Tuning a Minibinder Against a Bacterial bAvd-like Protein

A phenylalanine on one of the target's helices offers its ring to the binder, in a patch bordered by charged side chains. The target is a bacterial bAvd-like domain-containing protein, possibly just one domain of it, and the binder is a helical protein of 83 residues.

Target sequence: MSTNTTNPQAAIHHKCRELILLLNVNLNHFPRHEKYGLCQEIRQAVYDVLAGIVECQKRYHNKTSLSKLDVRHEQLRTFVNLAFELGYFEFEHHKRARSAAESLRRYTAVSVLINELGAMIGGWIRSLRASPQAE

Starting binder: DISERDIEEFRRLIRENKDDIDDGYISSEDFEKILNIIINLLDGSDDEDVIGEIIRFLKTLVEKSKNPQIRAVAKIILRILEQ

Predicted starting complex, target first:
């Protein structure tokens, strides 16, 4: 009996939950005027990704649901990248090198999780190309 | 304290990937490795020569990279470093 075997469906759930936790930590530091703007959009997007994962896991024929999940994931990436472009990962601005390092560290931690989640979604989609399914 | 190993590894990675960088085909995996080293260098140093090397690398990525995400990240870091 092995307790260390990673279930791919459990792995994608765990990755998404890890991303949600990290995003919420960073979102708490975004400007207050974004609370119902970009912060809300990012929270909604990542919760939609989580819901999409559950939907894909529960549907017998999930090609359409996976395509939707892929779109939701890209929307999430787009909003997070916009936040980085707008400087929302830059909290304390003592020196330019330190500010760049901190902003990049925070963004990179989030971006790595988004990329890993994207790889899992992409692998899931590719596995369906080996299985005939109704169009 | 800045690590001489980090400076040498940055320069080594740039040399090893020079053709890919110049042709715009640096992989996301290699970019992440270089970014982690850049973070450590910027966190540990106000050395303008090191910062200058980082800026030149990022400018090359903005000009040459065929990956829109790599170009975007490079532009954002440049904006911070050049303000």
């Amino acid at each position: 009996m092995s307790t260390n075997t990673t279930n791919p469906q459990a792995a994608i759930h765990h990755k998404c939950r890890e991303l949600i936790l990290l995003l919420n930590v960073n979102l708490n530091h975004f400007p207050r005027h974004e609370k119902y703007g970009l912060c809300q959009e990012i929270r909604q997007a990542v919760y939609d990704v989580l819901a999409g994962i559950v939907e894909c896991q529960k549907r017998y024929h999930n090609k359409t649901s996976l395509s939707k999940l892929d779109v939701r994931h890209e929307q999430l990436r787009t909003f997070v990248n916009l936040a980085f472009e707008l400087g929302y990962f830059e909290f304390e601005h003592h020196k330019r090198a330190r500010s760049a390092a901190e902003s990049l560290r925070r963004y990179t931690a989030v971006s790595v999780l988004i990329n890993e989640l994207g790889a899992m979604i992409g692998g899931w989609i590719r596995s369906l190309r080996a299985s005939p399914q109704a169009e | 304290d800045i690590s001489e190993r980090d400076i040498e590894e940055f320069r080594r990675l740039i040399r090893e990937n020079k053709d890919d960088i110049d042709d715009g085909y640096i992989s996301s995996e290699d970019f992440e490795k270089i970014l982690n080293i850049i973070i450590n260098l910027l966190d540990g140093s106000d050395d303008e020569d090191v910062i200058g090397e980082i800026i030149r690398f990022l400018k090359t990525l903005v000009e040459k990279s065929k990956n829109p995400q790599i170009r975007a990240v490079a532009k954002i870091i440049l904006r911070i470093l050049e303000q």

All structures and effects on binding here are a model's predictions, presumably sensible but not measured. Each trial applies one or more swaps to the best design so far and is compared with it.

1. What does Asp46Ile + Ile80Tyr do? The binder's loop residue Asp46 forms a salt bridge with target Lys95, while Ile80, in helix 4, rests against target Glu90, Ser99 and Ala100. The modelled interface deteriorates, and the variant cannot be placed reliably. Losing the charge pair or fitting in a bulky ring could be responsible, but the effects cannot be separated.

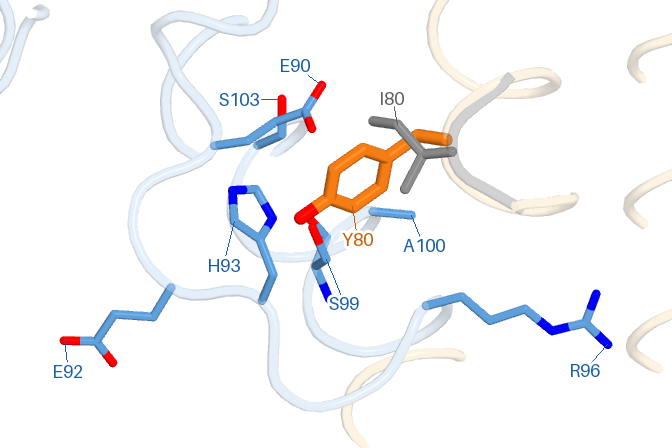
Ile80Tyr overlaid on the earlier pose near target Glu90, Ser99 and Ala100, with the old side chain gray, the new one orange and target residues blue. Throughout, dashed lines are the polar contacts of just the one model drawn; the text goes by what most predictions agree on, which may be fewer bonds.

2. How does Val73Ala fare? Binder Val73, in helix 4, leans on target Phe84. The variant comes out far behind in the prediction, with no dependable binding position. Alanine probably leaves a gap where valine's branched side chain covers the ring.

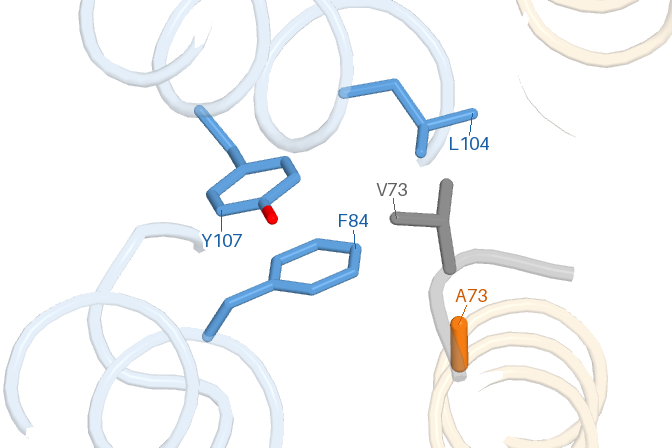
Val73Ala beside target Phe84, Leu104 and Tyr107.

3. What follows from Asp46Ile + Ile76Ser? Binder Asp46 pairs with target Lys95, and Ile76, in helix 4, touches target Phe84 and Glu85. This combination is predicted to diminish binding, and its placement is uncertain. A small polar serine may cover the ring poorly, though the removal of Asp46's charge could also explain the result.

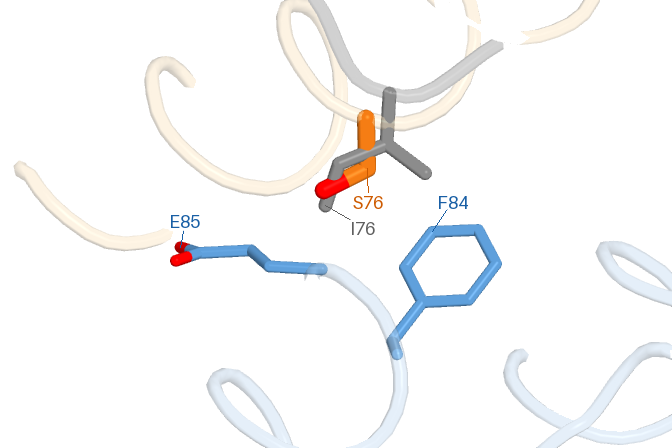
Ile76Ser beside target Phe84 and Glu85.

4. What is the effect of Ile39Leu + Gln69Thr? Binder Ile39, in helix 2, lies against target Leu104 and Arg105, while Gln69, in helix 4, only grazes target Asn81, Tyr107 and Ser111. The modelled interface deteriorates sharply, and no trustworthy arrangement emerges. Leucine's different branching may fit badly, but the threonine cannot be ruled out.

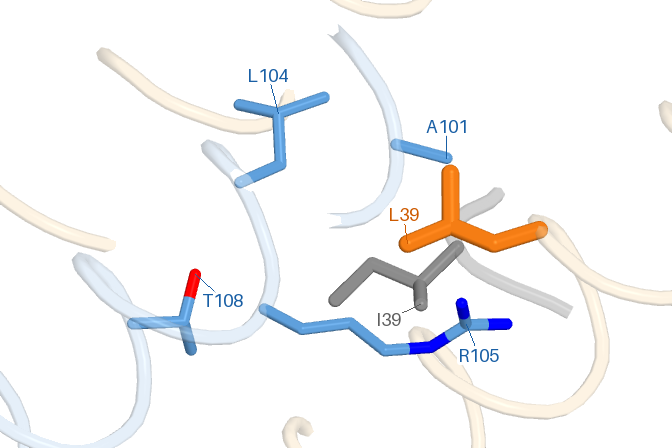
Ile39Leu near target Ala101, Leu104, Arg105 and Thr108.

5. How does Ile76Val compare? Binder Ile76 contacts target Phe84 and Glu85, and valine is shorter by one carbon. The variant comes out far ahead in the prediction and becomes the best design so far. Val76 keeps the same partners, while binder Asp43 now lies near the like-charged target Glu102. These contacts do not explain the gain, although a smaller nonpolar side chain may let the helix sit more comfortably.

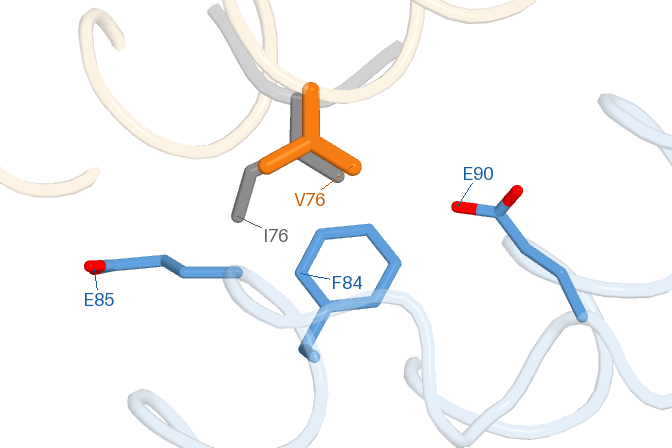
Ile76Val near target Phe84, Glu85 and Glu90.

6. What happens with Ile39Ser? Binder Ile39 supplies a nonpolar surface to target Leu104 and Arg105. The swap is predicted to diminish binding. Ser39 merely brushes those residues and Ala101. Target Arg105 gains a hydrogen bond from binder Asn40 and close contact with Asp43, but these apparently do not make up for the lost packing.

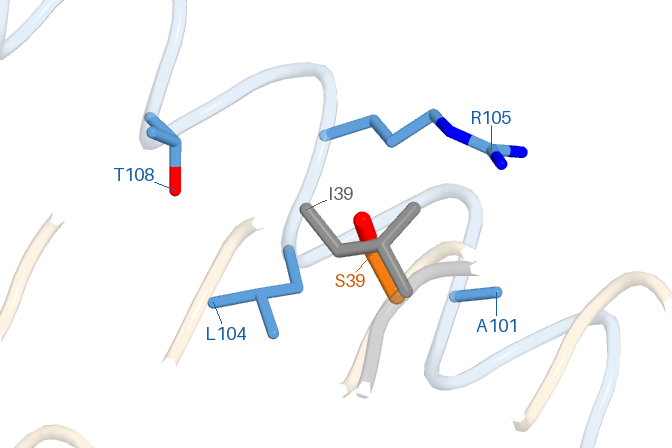
Ile39Ser near target Ala101, Leu104, Arg105 and Thr108.

7. Where does Ile77Gln + Glu82Trp lead? Both binder positions are in helix 4, where Ile77 meets target Leu104 and Glu82 has only glancing contact with target Arg96. The pair falls far behind in the prediction and has no reliable position on the target. A polar amide probably suits the leucine's surface poorly, though the large tryptophan may contribute.

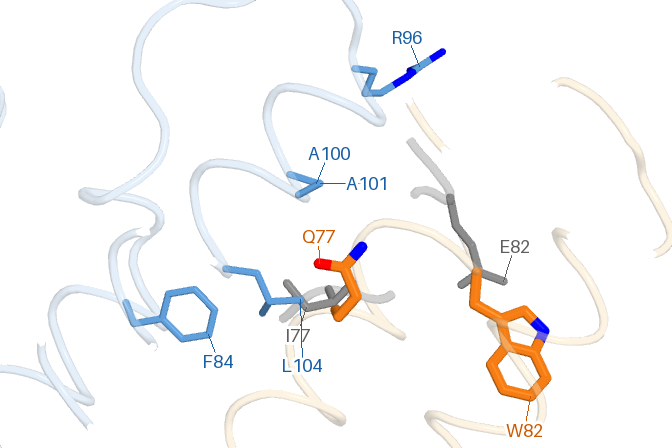
Ile77Gln + Glu82Trp near target Phe84, Arg96, Ala100 and Leu104.

8. What comes of Glu32Ser + Ala72Phe? Binder Glu32, in helix 2, has no lasting target contact, and Ala72, in helix 4, just reaches target Glu85. The modelled interface improves, and both swaps are carried forward. Phe72 lies against target Asn81, Phe84 and Glu85, while Ser32 stays out of contact. Binder Ile77 also regains its contact with Phe84, and Asp43 is no longer close to target Glu102. The added ring is a plausible source of the gain, but it is not tested alone.

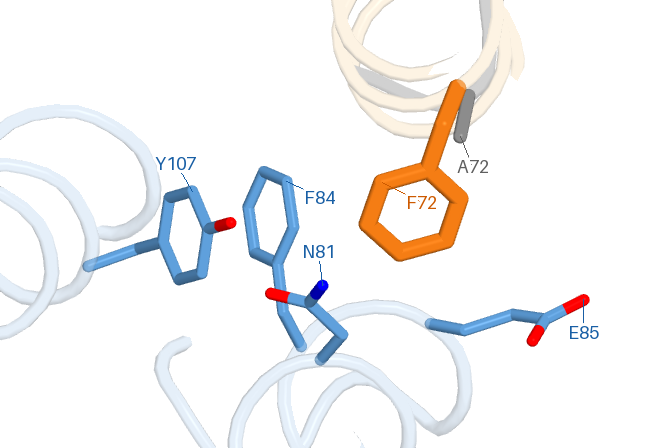
Ala72Phe near target Asn81, Phe84, Glu85 and Tyr107.

9. What does Ile77Met change? Binder Ile77 spans target Phe84 and Leu104. The swap is predicted to diminish binding greatly. Met77 keeps only Leu104, and the binder shifts: Ile39 leaves target Leu104, and Leu42 leaves target Ala97 and Ala101. New contacts, including a hydrogen bond from binder Gln69 to target Ser111, do not compensate. Methionine is also nonpolar, so isoleucine's compact, branched shape seems to matter.

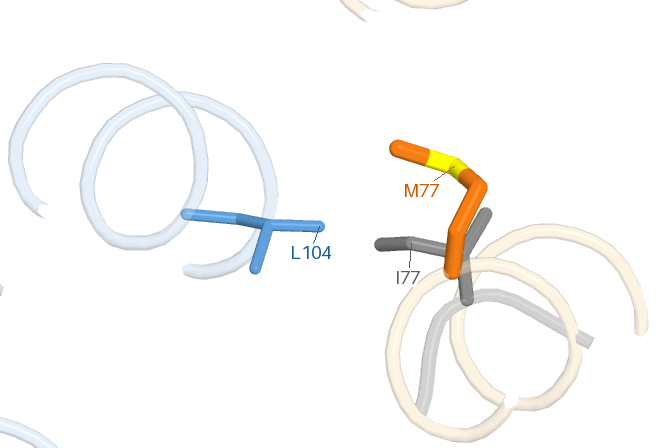
Ile77Met beside target Leu104, with the old binder overlaid on the new pose.

10. How does Gln83Glu turn out? Gln83, the binder's terminal loop residue, rests on target Arg96. Predicted binding is essentially unchanged, and the swap is not kept. Glu83 makes a backbone hydrogen bond with Arg96 but no salt bridge, so one contact appears simply to replace another.

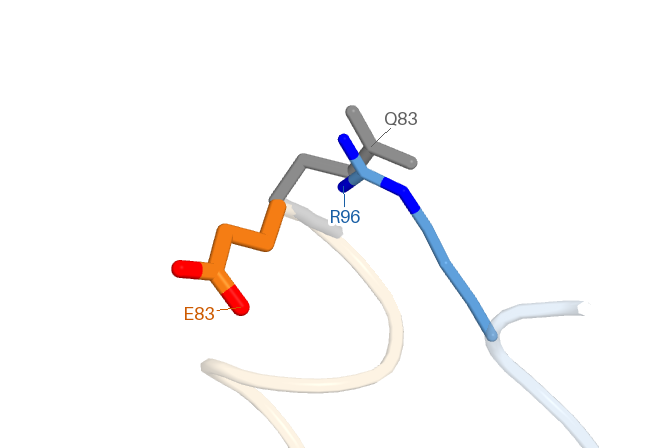
Gln83Glu beside target Arg96.

11. What results from Val76Tyr? Binder Val76 sits against target Phe84 and Glu85. The modelled interface deteriorates badly. Tyr76 touches target Phe84, Ala100 and Leu104, and forms hydrogen bonds with Ser103 and the Ala100 backbone. However, the binder moves, losing its contacts from Leu35 to target Leu104, Leu42 to Ala97, and Asp46 to Lys95. The large ring probably makes its own contacts at the expense of the wider fit.

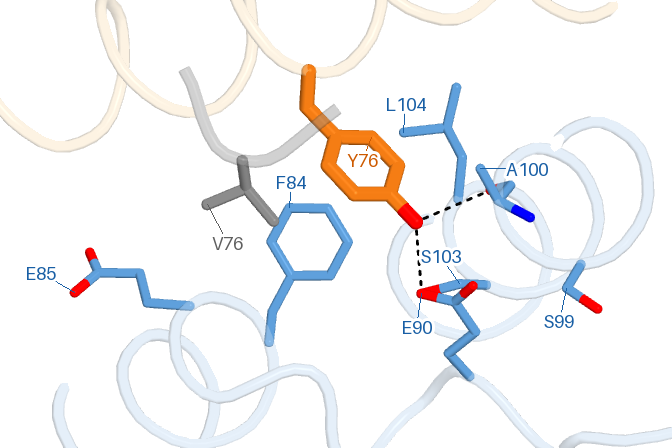
Val76Tyr among target Phe84, Glu85, Ala100, Ser103 and Leu104.

12. How does the design respond to Ile39Trp? Binder Ile39 nestles against target Leu104 and Arg105. The variant lands far behind in the prediction, with no convincing docked arrangement. Tryptophan is likely too bulky here, just as serine seems too small and polar.

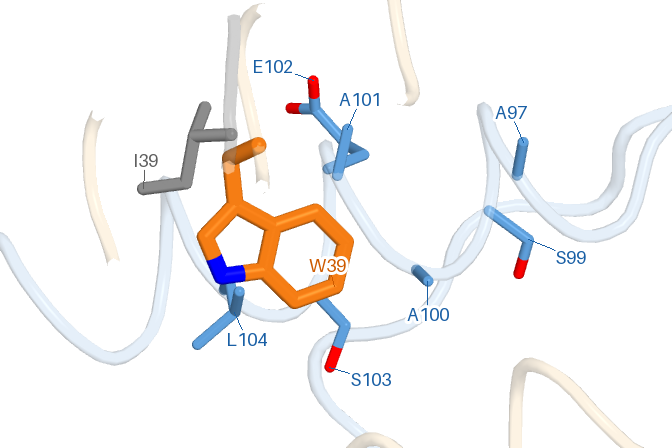
Ile39Trp overlaid on the earlier pose near target Ala100, Ala101 and Leu104.

13. What do Asp46Lys + Phe72Met + Ile77Lys + Leu81Arg do together? Binder Asp46 pairs with target Lys95, Phe72 covers Asn81, Phe84 and Glu85, and Ile77 meets Phe84 and Leu104. Binder Leu81, in helix 4, touches target Ala100 and has a backbone hydrogen bond with Arg96. The set is predicted to diminish binding severely, and its position is unresolved. It brings positive charges toward a site rich in arginine and lysine while removing nonpolar surface, but no single swap can be blamed.

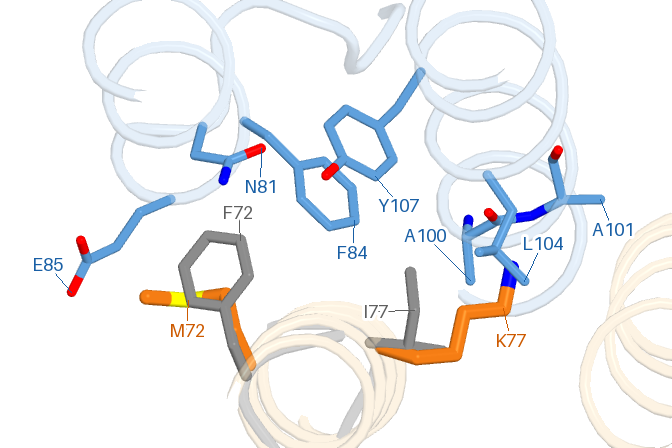
Phe72Met + Ile77Lys overlaid on the earlier pose near target Asn81, Phe84, Glu85 and Leu104.

14. What about Ser3Leu + Tyr25Leu + Leu35Asn + Asn36Phe? Of these binder residues, only Leu35, in helix 2, steadily touches the target, at Leu104. Ser3 is in helix 1, Tyr25 in a loop and Asn36 in helix 2. The set is predicted to boost binding, and all of it joins the best design so far. Asn35 still meets Leu104 and adds a hydrogen bond to target Thr108, while the others remain out of steady contact. That bond may help, though indirect effects of the other swaps are possible.

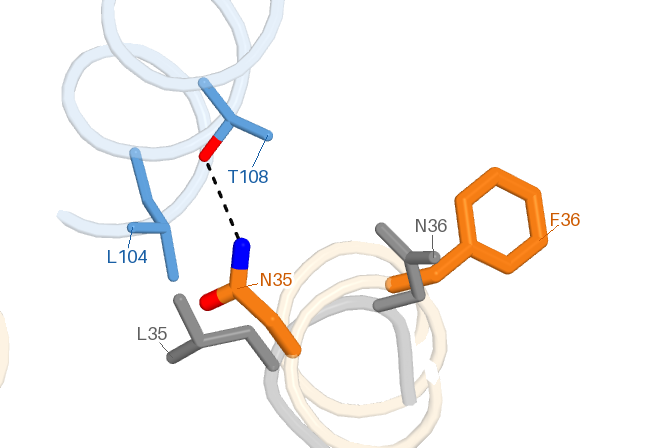
Leu35Asn + Asn36Phe near target Leu104 and Thr108.

15. How does Ile39Ser + Asp43Glu perform? In binder helix 2, Ile39 contacts target Leu104 and Arg105, and Asp43 forms a salt bridge with Arg105. The variant comes out behind in the prediction. Glu43 preserves the bridge and binder Leu42 gains contact with target Ala100, but Ser39 hardly reaches the target and Asn35 loses its bond to Thr108. Weaker packing at position 39 is the likely cause, in line with trial 6.

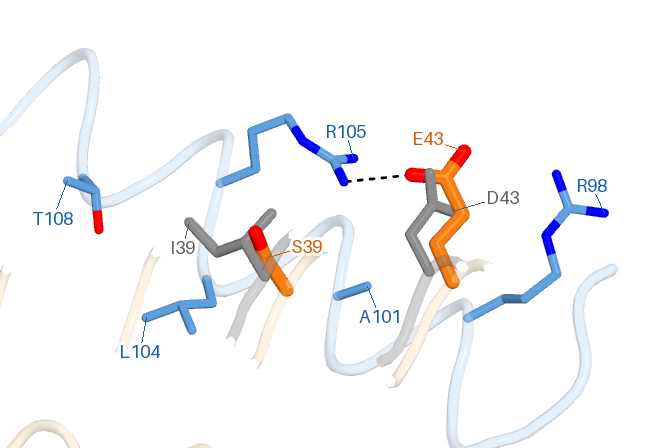
Ile39Ser + Asp43Glu near target Arg98, Leu104, Arg105 and Thr108.

16. What does Ile39Ser do alone, now that the binder carries Asn35? Ile39 still lies against target Leu104 and Arg105. The modelled interface deteriorates steeply. Ser39 does contact target Ala101, Leu104 and Arg105, with a backbone hydrogen bond to the arginine, and binder Ile38, Asn40 and Gln69 gain contacts too. Yet the links from binder Asn35 to target Thr108, Leu42 to Ala97, and Asp46 to Lys95 disappear. Isoleucine may hold helix 2 where those interactions can all form.

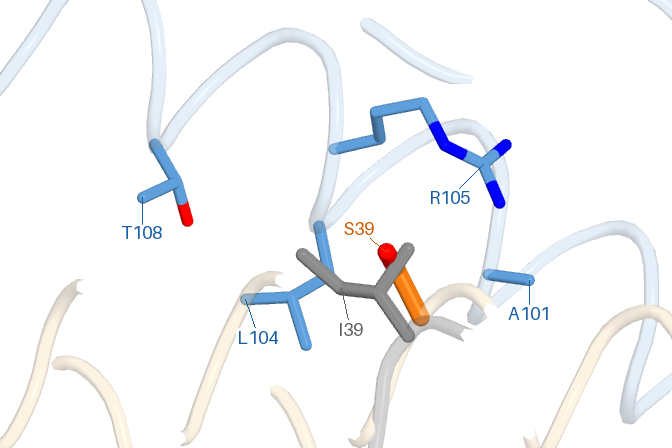
Ile39Ser near target Ala101, Leu104, Arg105 and Thr108.

The best design overall comes from trial 14. It carries Ser3Leu + Tyr25Leu + Glu32Ser + Leu35Asn + Asn36Phe + Ala72Phe + Ile76Val, and it comes out far ahead of the start in the prediction, with a confidently modelled interface.

Final binder: DILERDIEEFRRLIRENKDDIDDGLISSEDFSKINFIIINLLDGSDDEDVIGEIIRFLKTLVEKSKNPQIRFVAKVILRILEQ

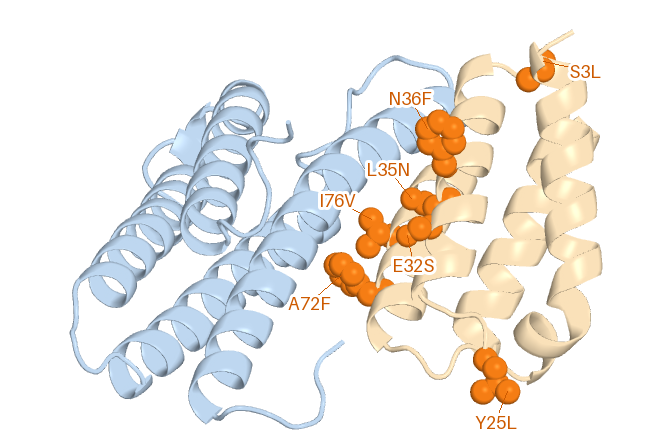
The final complex, with the target pale blue, the binder pale orange and side chains that differ from the start shown as orange spheres.

For this target, the predictions favor closely fitted nonpolar side chains around its Phe84 and Leu104. On binder helix 4, that means valine at 73 and 76, isoleucine at 77 and probably an aromatic ring at 72. On helix 2, it means isoleucine at 39. Binder Leu42, Ile80 and Leu81 cover the target's alanine-rich stretch, though none is tested alone.

Around this core, the favored design has acidic residues at binder positions 43 and 46, facing target Arg105 and Lys95, and an asparagine at 35 that bonds to Thr108. The evidence for these is less direct.

The predictions argue against shrinking binder positions 39 or 73, placing large rings at 39 or 76, using methionine at 77, and probably putting polar or positive side chains into the core. Extra contacts appear to be a poor trade when they disturb the fit of the rest of the binder.